Engineer: The site on this target, a DUF2158 domain-containing protein from Flavobacteriaceae, mixes greasy side chains with charged ones. How does a nanobody cover the former while leaving the latter water or a polar partner?

Target sequence: MKEIVQGNVVKLKSGGPEMTVLRVIGQENSNSREIHSDKLYVFGGHNIGDVVCEWFDKLDAKCKIFKSSSLELIKE

Starting nanobody, numbered sequentially: DVQLQASGGGSVQAGGSLRLSCVASQNDPFFFMMGWYRQVPGSQRERVALIGIFKITYAGSVEGRFTISRDNAKNSIYLQMNNLKPEDSAVYYCRAQPDDDYWGQGTQVTVSS

Predicted complex (target, then binder):
């Protein structure tokens, strides 16, 4: 299975809109600020490998964090 | 708990400018999507401007007049509002995502003819 990485397009396996991957929590080549932020997300209950996604719902943009196991890669 | 601190509102005459600021705590993680919304009494909040990792979007009514920007070092966003019109009068709220929706307390903008 191809790993989901920043810039990919994904959707929930259960259905829903296509979403853009903004970051994978703990991803490589991160600067110290990004690493600190990842630690804060993990402290808040997320996991390394969780995926930050954005999508548009009509005129509004949405951003949420999903488990990678819930996502299907649509475009690289 | 996240606390977004919005400031910079006030009263101006039409054609004037204001700069709004919204500051999140350095104890908060990086917010991948932040933006400004506004609300007139009796109406729903409407999107004004959003700033994300890959793009910035504006409501059509403010495009060309308003500019959103972000200072990642200070965990802050700003809204430069030029050529203000009476219809821009509203309470302006900042918002941060992901996870729960985090909203600021609002700052009043009043534009007189």
């Amino acid at each position: 299975m191809k790993e989901i990485v920043q810039g990919n397009v994904v959707k929930l396996k259960s259905g829903g809109p296509e979403m853009t991957v903004l970051r994978v929590i703990g991803q490589e080549n991160s600067n110290s600020r990004e690493i600190h932020s990842d630690k804060l997300y993990v402290f808040g209950g997320h996991n390394i490998g969780d995926v930050v996604c954005e999508w548009f719902d009509k005129l509004d943009a949405k951003c949420k964090i999903f488990k990678s196991s819930s996502l299907e890669l649509i475009k690289e | 708990d996240v606390q977004l601190q919005a400031s910079g509102g006030g009263s101006v005459q039409a054609g004037g400018s204001l700069r709004l600021s919204c500051v999140a705590s350095q104890n908060d993680p990086f917010f991948f999507m932040m933006g400004w919304y506004r609300q007139v009494p009796g109406s729903q909040r409407e999107r004004v401007a959003l700033i994300g990792i890959f793009k910035i979007t504006y409501a059509g009514s403010v495009e060309g007049r308003f500019t959103i920007s972000r200072d990642n070092a200070k965990n802050s966003i700003y809204l430069q509002m030029n050529n203000l019109k009476p219809e821009d009068s509203a309470v302006y709220y900042c918002r941060a995502q992901p996870d729960d929706d985090y909203w600021g307390q609002g700052t009043q903008v009043t534009v007189s003819s």

Analyst: We can compare mutants with the baseline, the best design so far. Every structure and effect here is computed, not measured.

Engineer: What would you expect F32I/F54L, in the binder's CDR1 and CDR2, to do to binding?

Analyst: Probably weaken it greatly. Binder F32 lies against target L22, R23, Y41 and V52, and binder F54 against target T20 and L22. With both rings gone, no reliable pose emerges, and the blame cannot be divided.

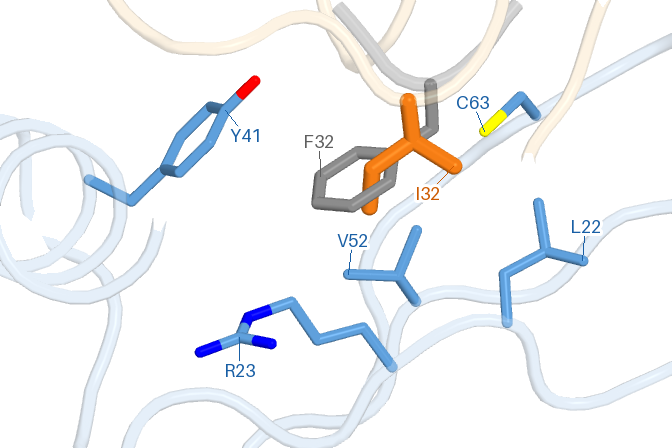
F32I beside target L22, R23, Y41 and V52, with the old side chain gray, the new one orange and the target blue. The close-ups each come from a single predicted structure, whose polar contacts are dashed; some don't hold up in repeat predictions, and the text doesn't count them.

Engineer: Is F32P/T57S expected to increase affinity?

Analyst: No, a decrease is expected. Proline reaches target V52 and C63 but gives up L22, R23 and Y41. In CDR2, serine only grazes target F56, where threonine rested. Either loss could matter.

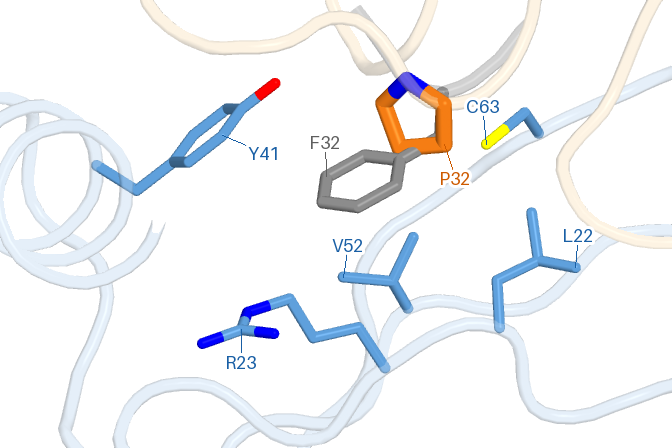
F32P beside target Y41, V52 and C63.

Engineer: Is Q97M, in CDR3, likely to make the binder stickier?

Analyst: Yes, likely stickier, and it becomes the baseline. Glutamine hydrogen-bonds to the backbone of target A61 and C63, whereas methionine lies along A61, K62 and C63. Nonpolar burial apparently outweighs those bonds, perhaps because methionine sheds water more cheaply.

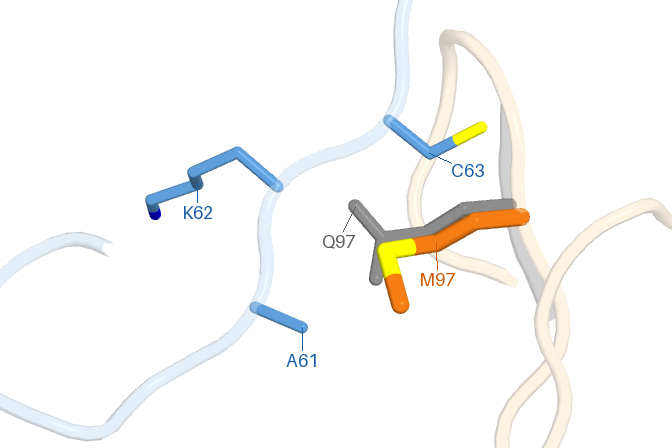
Q97M beside target A61, K62 and C63.

Engineer: Does P29V/F32L, both in CDR1, weaken or strengthen binding?

Analyst: It weakens predicted binding sharply. Valine merely brushes target L40 and Y41, which proline covered. Leucine also misses Y41, and binder F30 loses its backbone hydrogen bond to it. That suggests a loosened hold around this tyrosine.

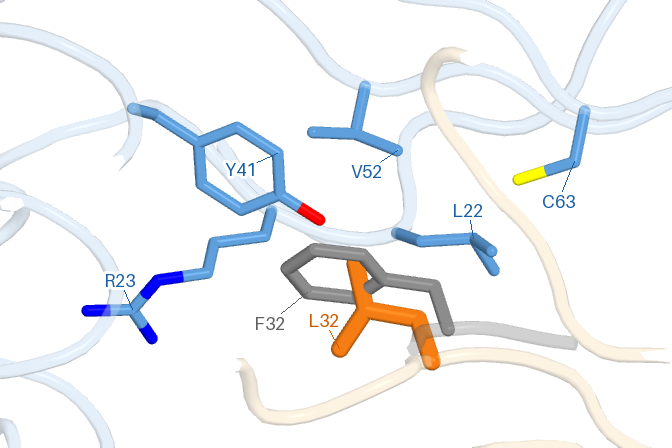
F32L beside target L22, R23, Y41 and V52.

Engineer: Does F32Y push affinity up or down?

Analyst: Neither, the prediction suggests, so the baseline stays. Tyrosine keeps the contacts with target L22, R23, Y41 and V52. The ring seems to do the work, with no evident benefit from the hydroxyl.

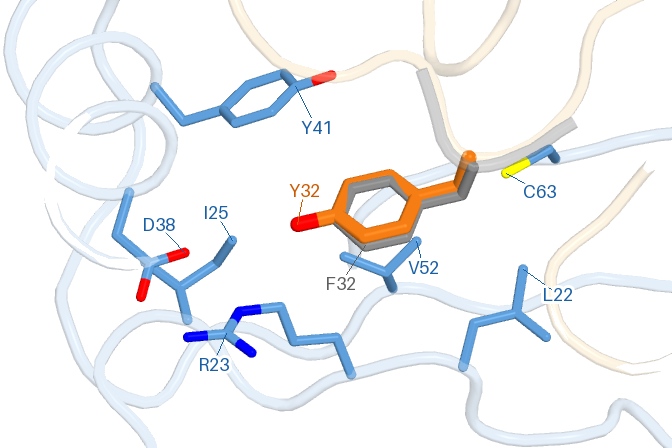
F32Y beside target L22, R23, Y41 and V52.

Engineer: What is the net effect of P29V/F54L/D99N?

Analyst: A large predicted loss. Valine holds target L40 and Y41 here, but leucine retains only L22 of the target's Q6, G7, T20 and L22 patch. In CDR3, binder D99 hydrogen-bonds to target H46, C63 and K64, while the uncharged asparagine finds no lasting partner.

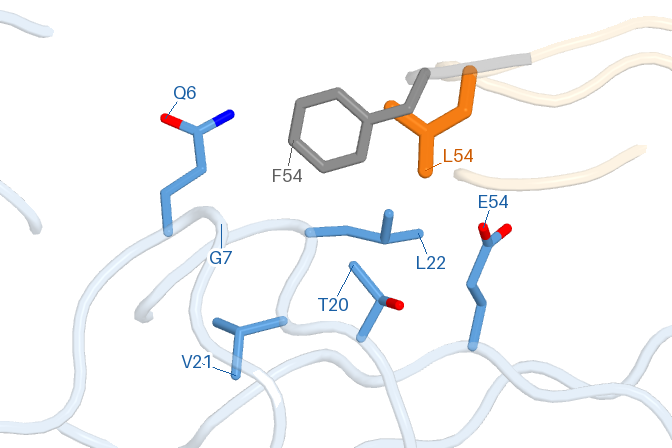
F54L beside target Q6, G7, T20 and L22.

Engineer: What should F31V/F54L do to binding?

Analyst: Probably weaken it greatly. Binder F31 in CDR1 only skims target Y41, and valine drops even that. Leucine again touches just L22, making it the likelier culprit, though it is not tested alone.

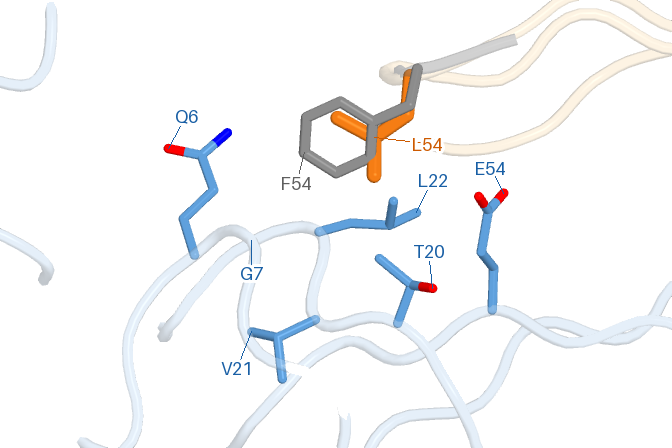
F54L beside target Q6, G7, T20 and L22.

Engineer: Is P98N, in CDR3, expected to raise affinity?

Analyst: No, little change is expected, and the baseline stands. Proline sits against target Y41, C63, K64 and I65. Asparagine keeps only Y41 but hydrogen-bonds to it, which may compensate.

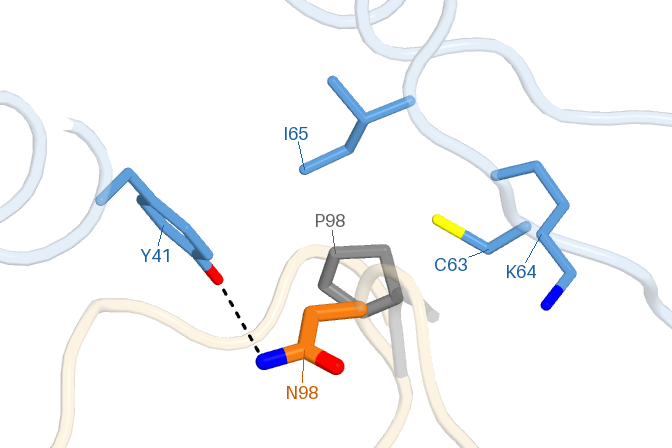
P98N beside target Y41, C63, K64 and I65.

Engineer: Is F30S, in CDR1, likely to make it stickier?

Analyst: No, likely far less sticky. The backbone hydrogen bonds to target S37 and Y41 survive, although binder F32 slips off target L22. The contacts hardly explain so large a drop; the ring may support the loop's shape.

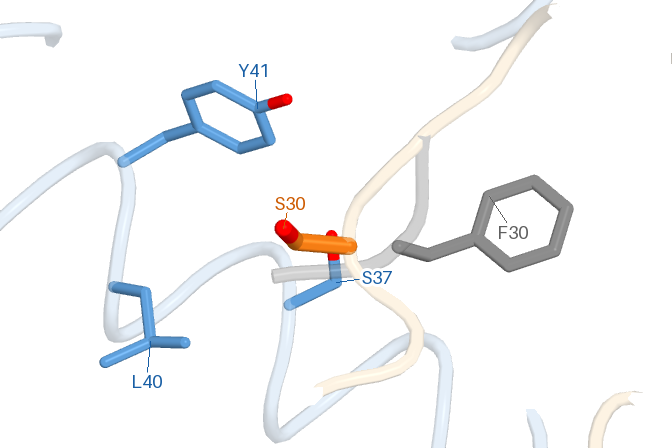
F30S beside target S37, L40 and Y41.

Engineer: Does F31I/G52T weaken or strengthen binding?

Analyst: It strengthens modelled binding and becomes the baseline. Isoleucine skims target Y41 as before. In CDR2, where glycine made no stable contact, threonine nestles against target E54 and hydrogen-bonds to it. Binder M33 also gains target K62 and C63. Giving that carboxylate a hydroxyl partner plausibly helps, but the substitutions are not separated.

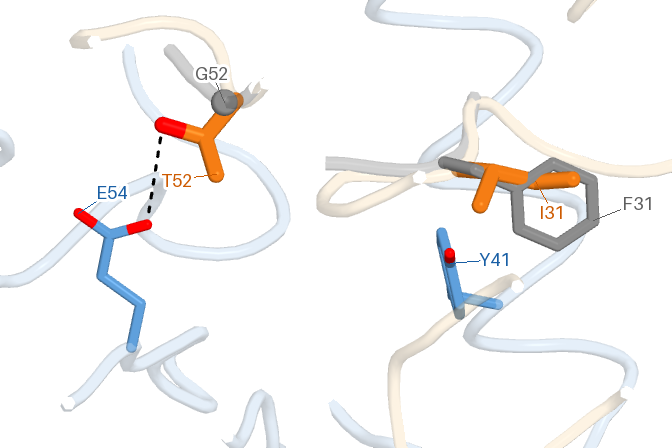
G52T and F31I beside target E54 and Y41.

Engineer: Does F30Y/F32R/F54K move affinity up or down?

Analyst: Far down, by prediction, with no trustworthy pose. Two rings that covered target L22 become positive charges, which are costly to bury, especially near target R23. The part played by F30Y is unknown.

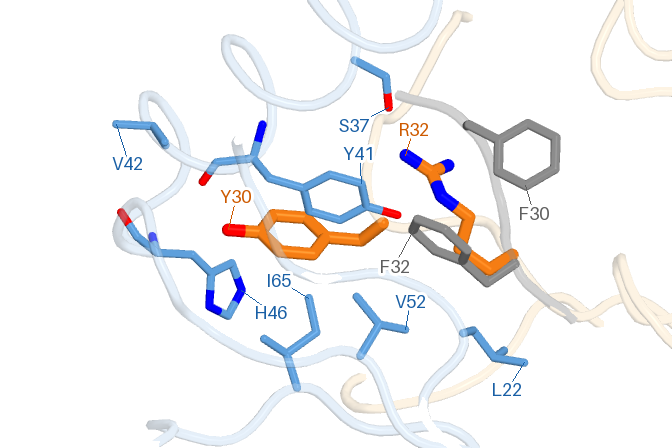
F32R and F30Y laid onto the earlier design's pose, beside target L22, S37, Y41 and V52.

Engineer: What is the net result of M33K/F54H?

Analyst: A large computed loss, and the pose is uncertain. Binder M33 in CDR1 lies against target E54, A61, K62 and C63, so lysine might be repelled by K62 despite the nearby acid. Histidine's effect at the target's L22 patch cannot be singled out.

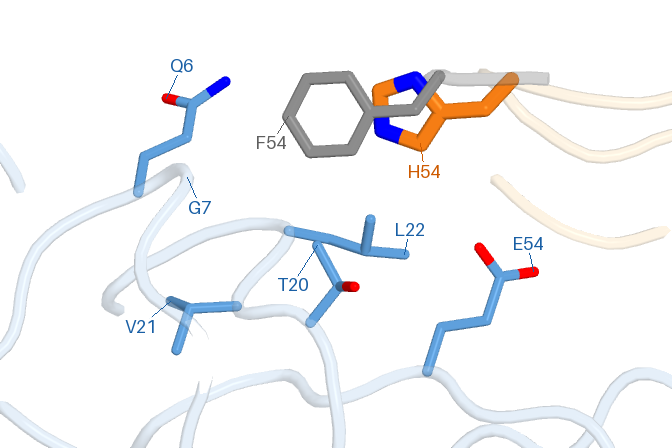
F54H beside target Q6, T20, L22 and E54.

Engineer: What would you expect from P98N on the present baseline?

Analyst: Probably much weaker binding. No dependable pose replaces proline's contacts with target Y41, C63, K64 and I65. The same substitution is neutral before F31I/G52T, so its tolerance seems to depend on context, for reasons the contacts don't reveal.

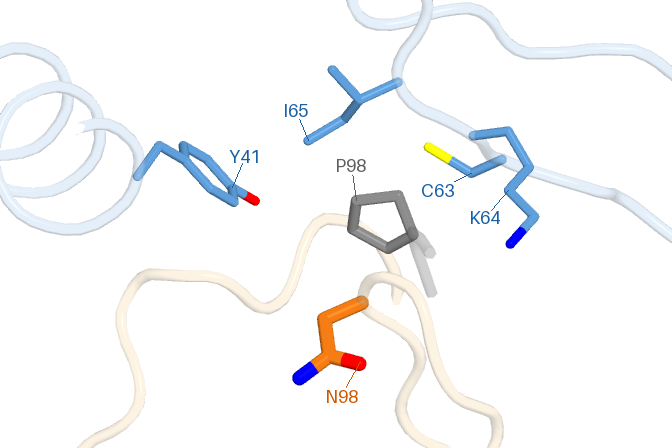
P98N beside target Y41, C63, K64 and I65.

Engineer: Is N27D/F54I/D99N expected to increase affinity?

Analyst: No, a decrease is expected. Binder position 27 in CDR1 grazes target L40 either way, and isoleucine keeps target Q6, T20 and L22. However, binder N99 lets go of target H46, C63 and I65. Binder T52 also loses target E54, which forms a salt bridge with binder K55 instead.

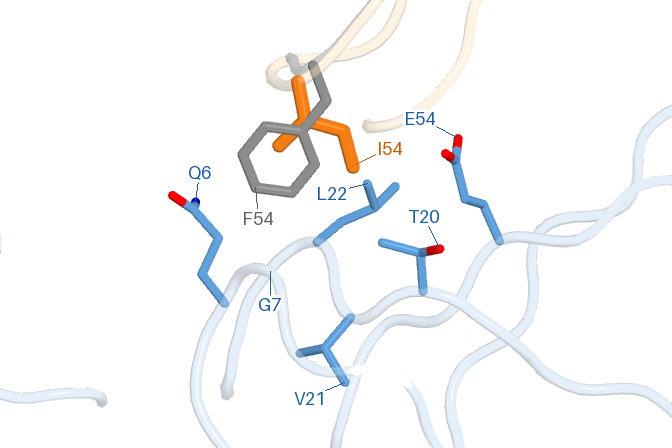
F54I beside target Q6, T20, L22 and E54.

Engineer: Is P29I/F54N/T57D likely to make the binder stickier?

Analyst: Yes, likely stickier, so all three carry forward. Isoleucine keeps target L40 and Y41. Asparagine covers only target L22, like leucine earlier, but adds a hydrogen bond to target E54, which may repay the lost ring. Aspartate settles against target F56, which threonine had only brushed in the outgoing baseline. The credit belongs to the group.

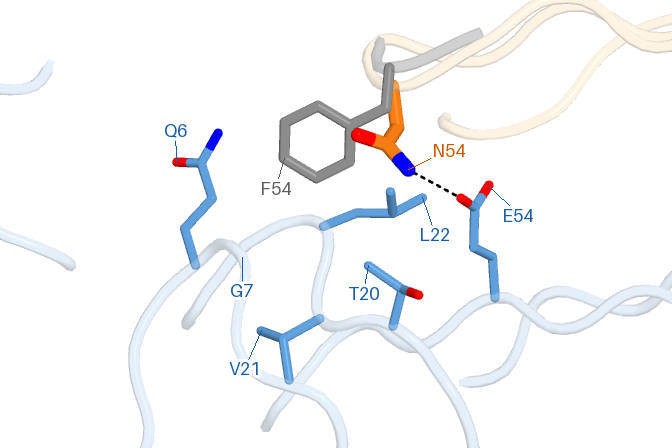
F54N beside target Q6, T20, L22 and E54.

Engineer: Does P98V weaken or strengthen binding?

Analyst: It weakens predicted binding. Valine keeps target I65 and reaches Y41 but leaves C63 and K64, while the binder's framework R47 loses target D60. Proline's rigidity may help position CDR3 in this design.

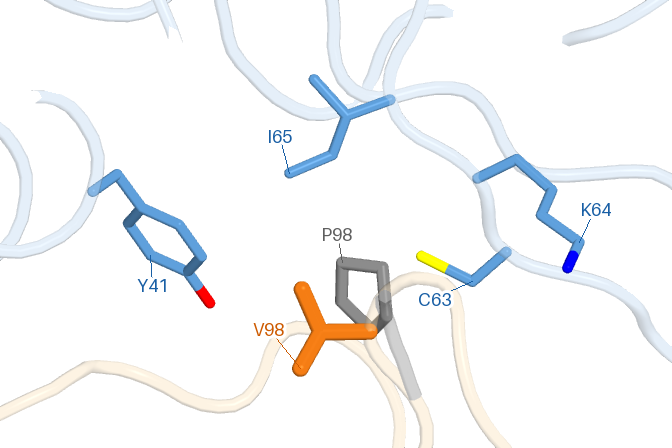
P98V beside target Y41, C63, K64 and I65.

Engineer: Does F32Y/M33L/M97G push affinity up or down?

Analyst: Steeply down, as modelled. Tyrosine preserves the ring's contacts, leucine loses target F56, and glycine abandons target K62 and C63. Since F32Y alone is neutral on an earlier baseline, suspicion falls on removing the methionines.

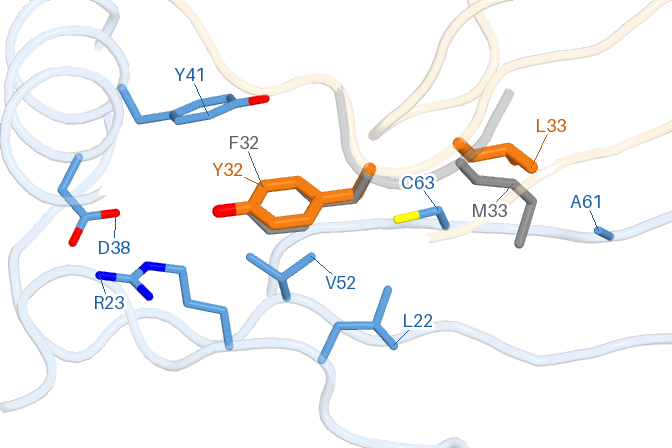
F32Y and M33L beside target L22, Y41, A61 and C63.

Engineer: What is the net effect of D57M?

Analyst: A large predicted loss. Methionine still rests on target F56, but binder N54 loses its hydrogen bond to target E54, and binder R47 stops packing against target D60. The aspartate may organize these polar neighbors, so a greasier residue beside a ring need not help.

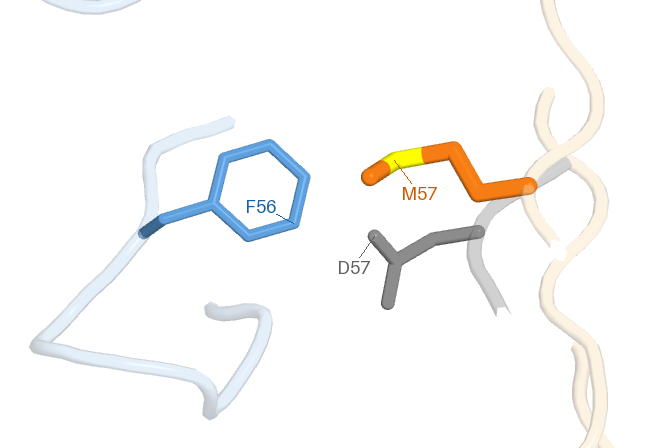
D57M beside target F56.

Engineer: Which design comes out best overall?

Analyst: The one carrying P29I/F31I/G52T/F54N/T57D/Q97M. It is predicted to bind far better than the start, with a confidently modelled interface.

Final sequence: DVQLQASGGGSVQAGGSLRLSCVASQNDIFIFMMGWYRQVPGSQRERVALITINKIDYAGSVEGRFTISRDNAKNSIYLQMNNLKPEDSAVYYCRAMPDDDYWGQGTQVTVSS

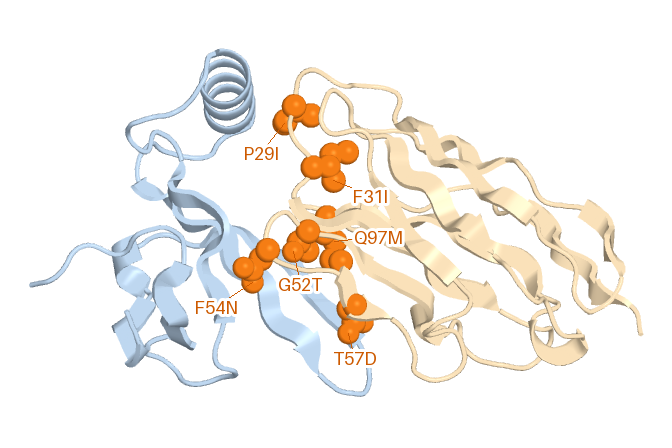
The whole final complex, with the target pale blue, the binder pale orange and side chains that differ from the start as orange spheres.

Engineer: What does this target want from a binder?

Analyst: The predictions favor an aromatic ring at binder position 32, over target L22, R23, Y41 and V52, supported by binder F30 and with I29 against target L40 and Y41. Along the target's K62 to I65 stretch, they favor nonpolar binder M33, M97 and P98.

The target's charged and polar groups appear to want specific partners: binder T52 and N54 for target E54, binder Y37, R47 and R95 for target D60, and binder D99 for target H46. Several of these preferences rest on combined substitutions or modelled contacts alone.

The clearest things to avoid are serine at binder position 30, methionine in place of the aspartate at 57, and replacing proline 98 in the improved designs. Non-aromatic residues at 32, lysine at 33, leucine at 54, glycine at 97 and asparagine at 99 also look unfavorable, though each appears only alongside other changes.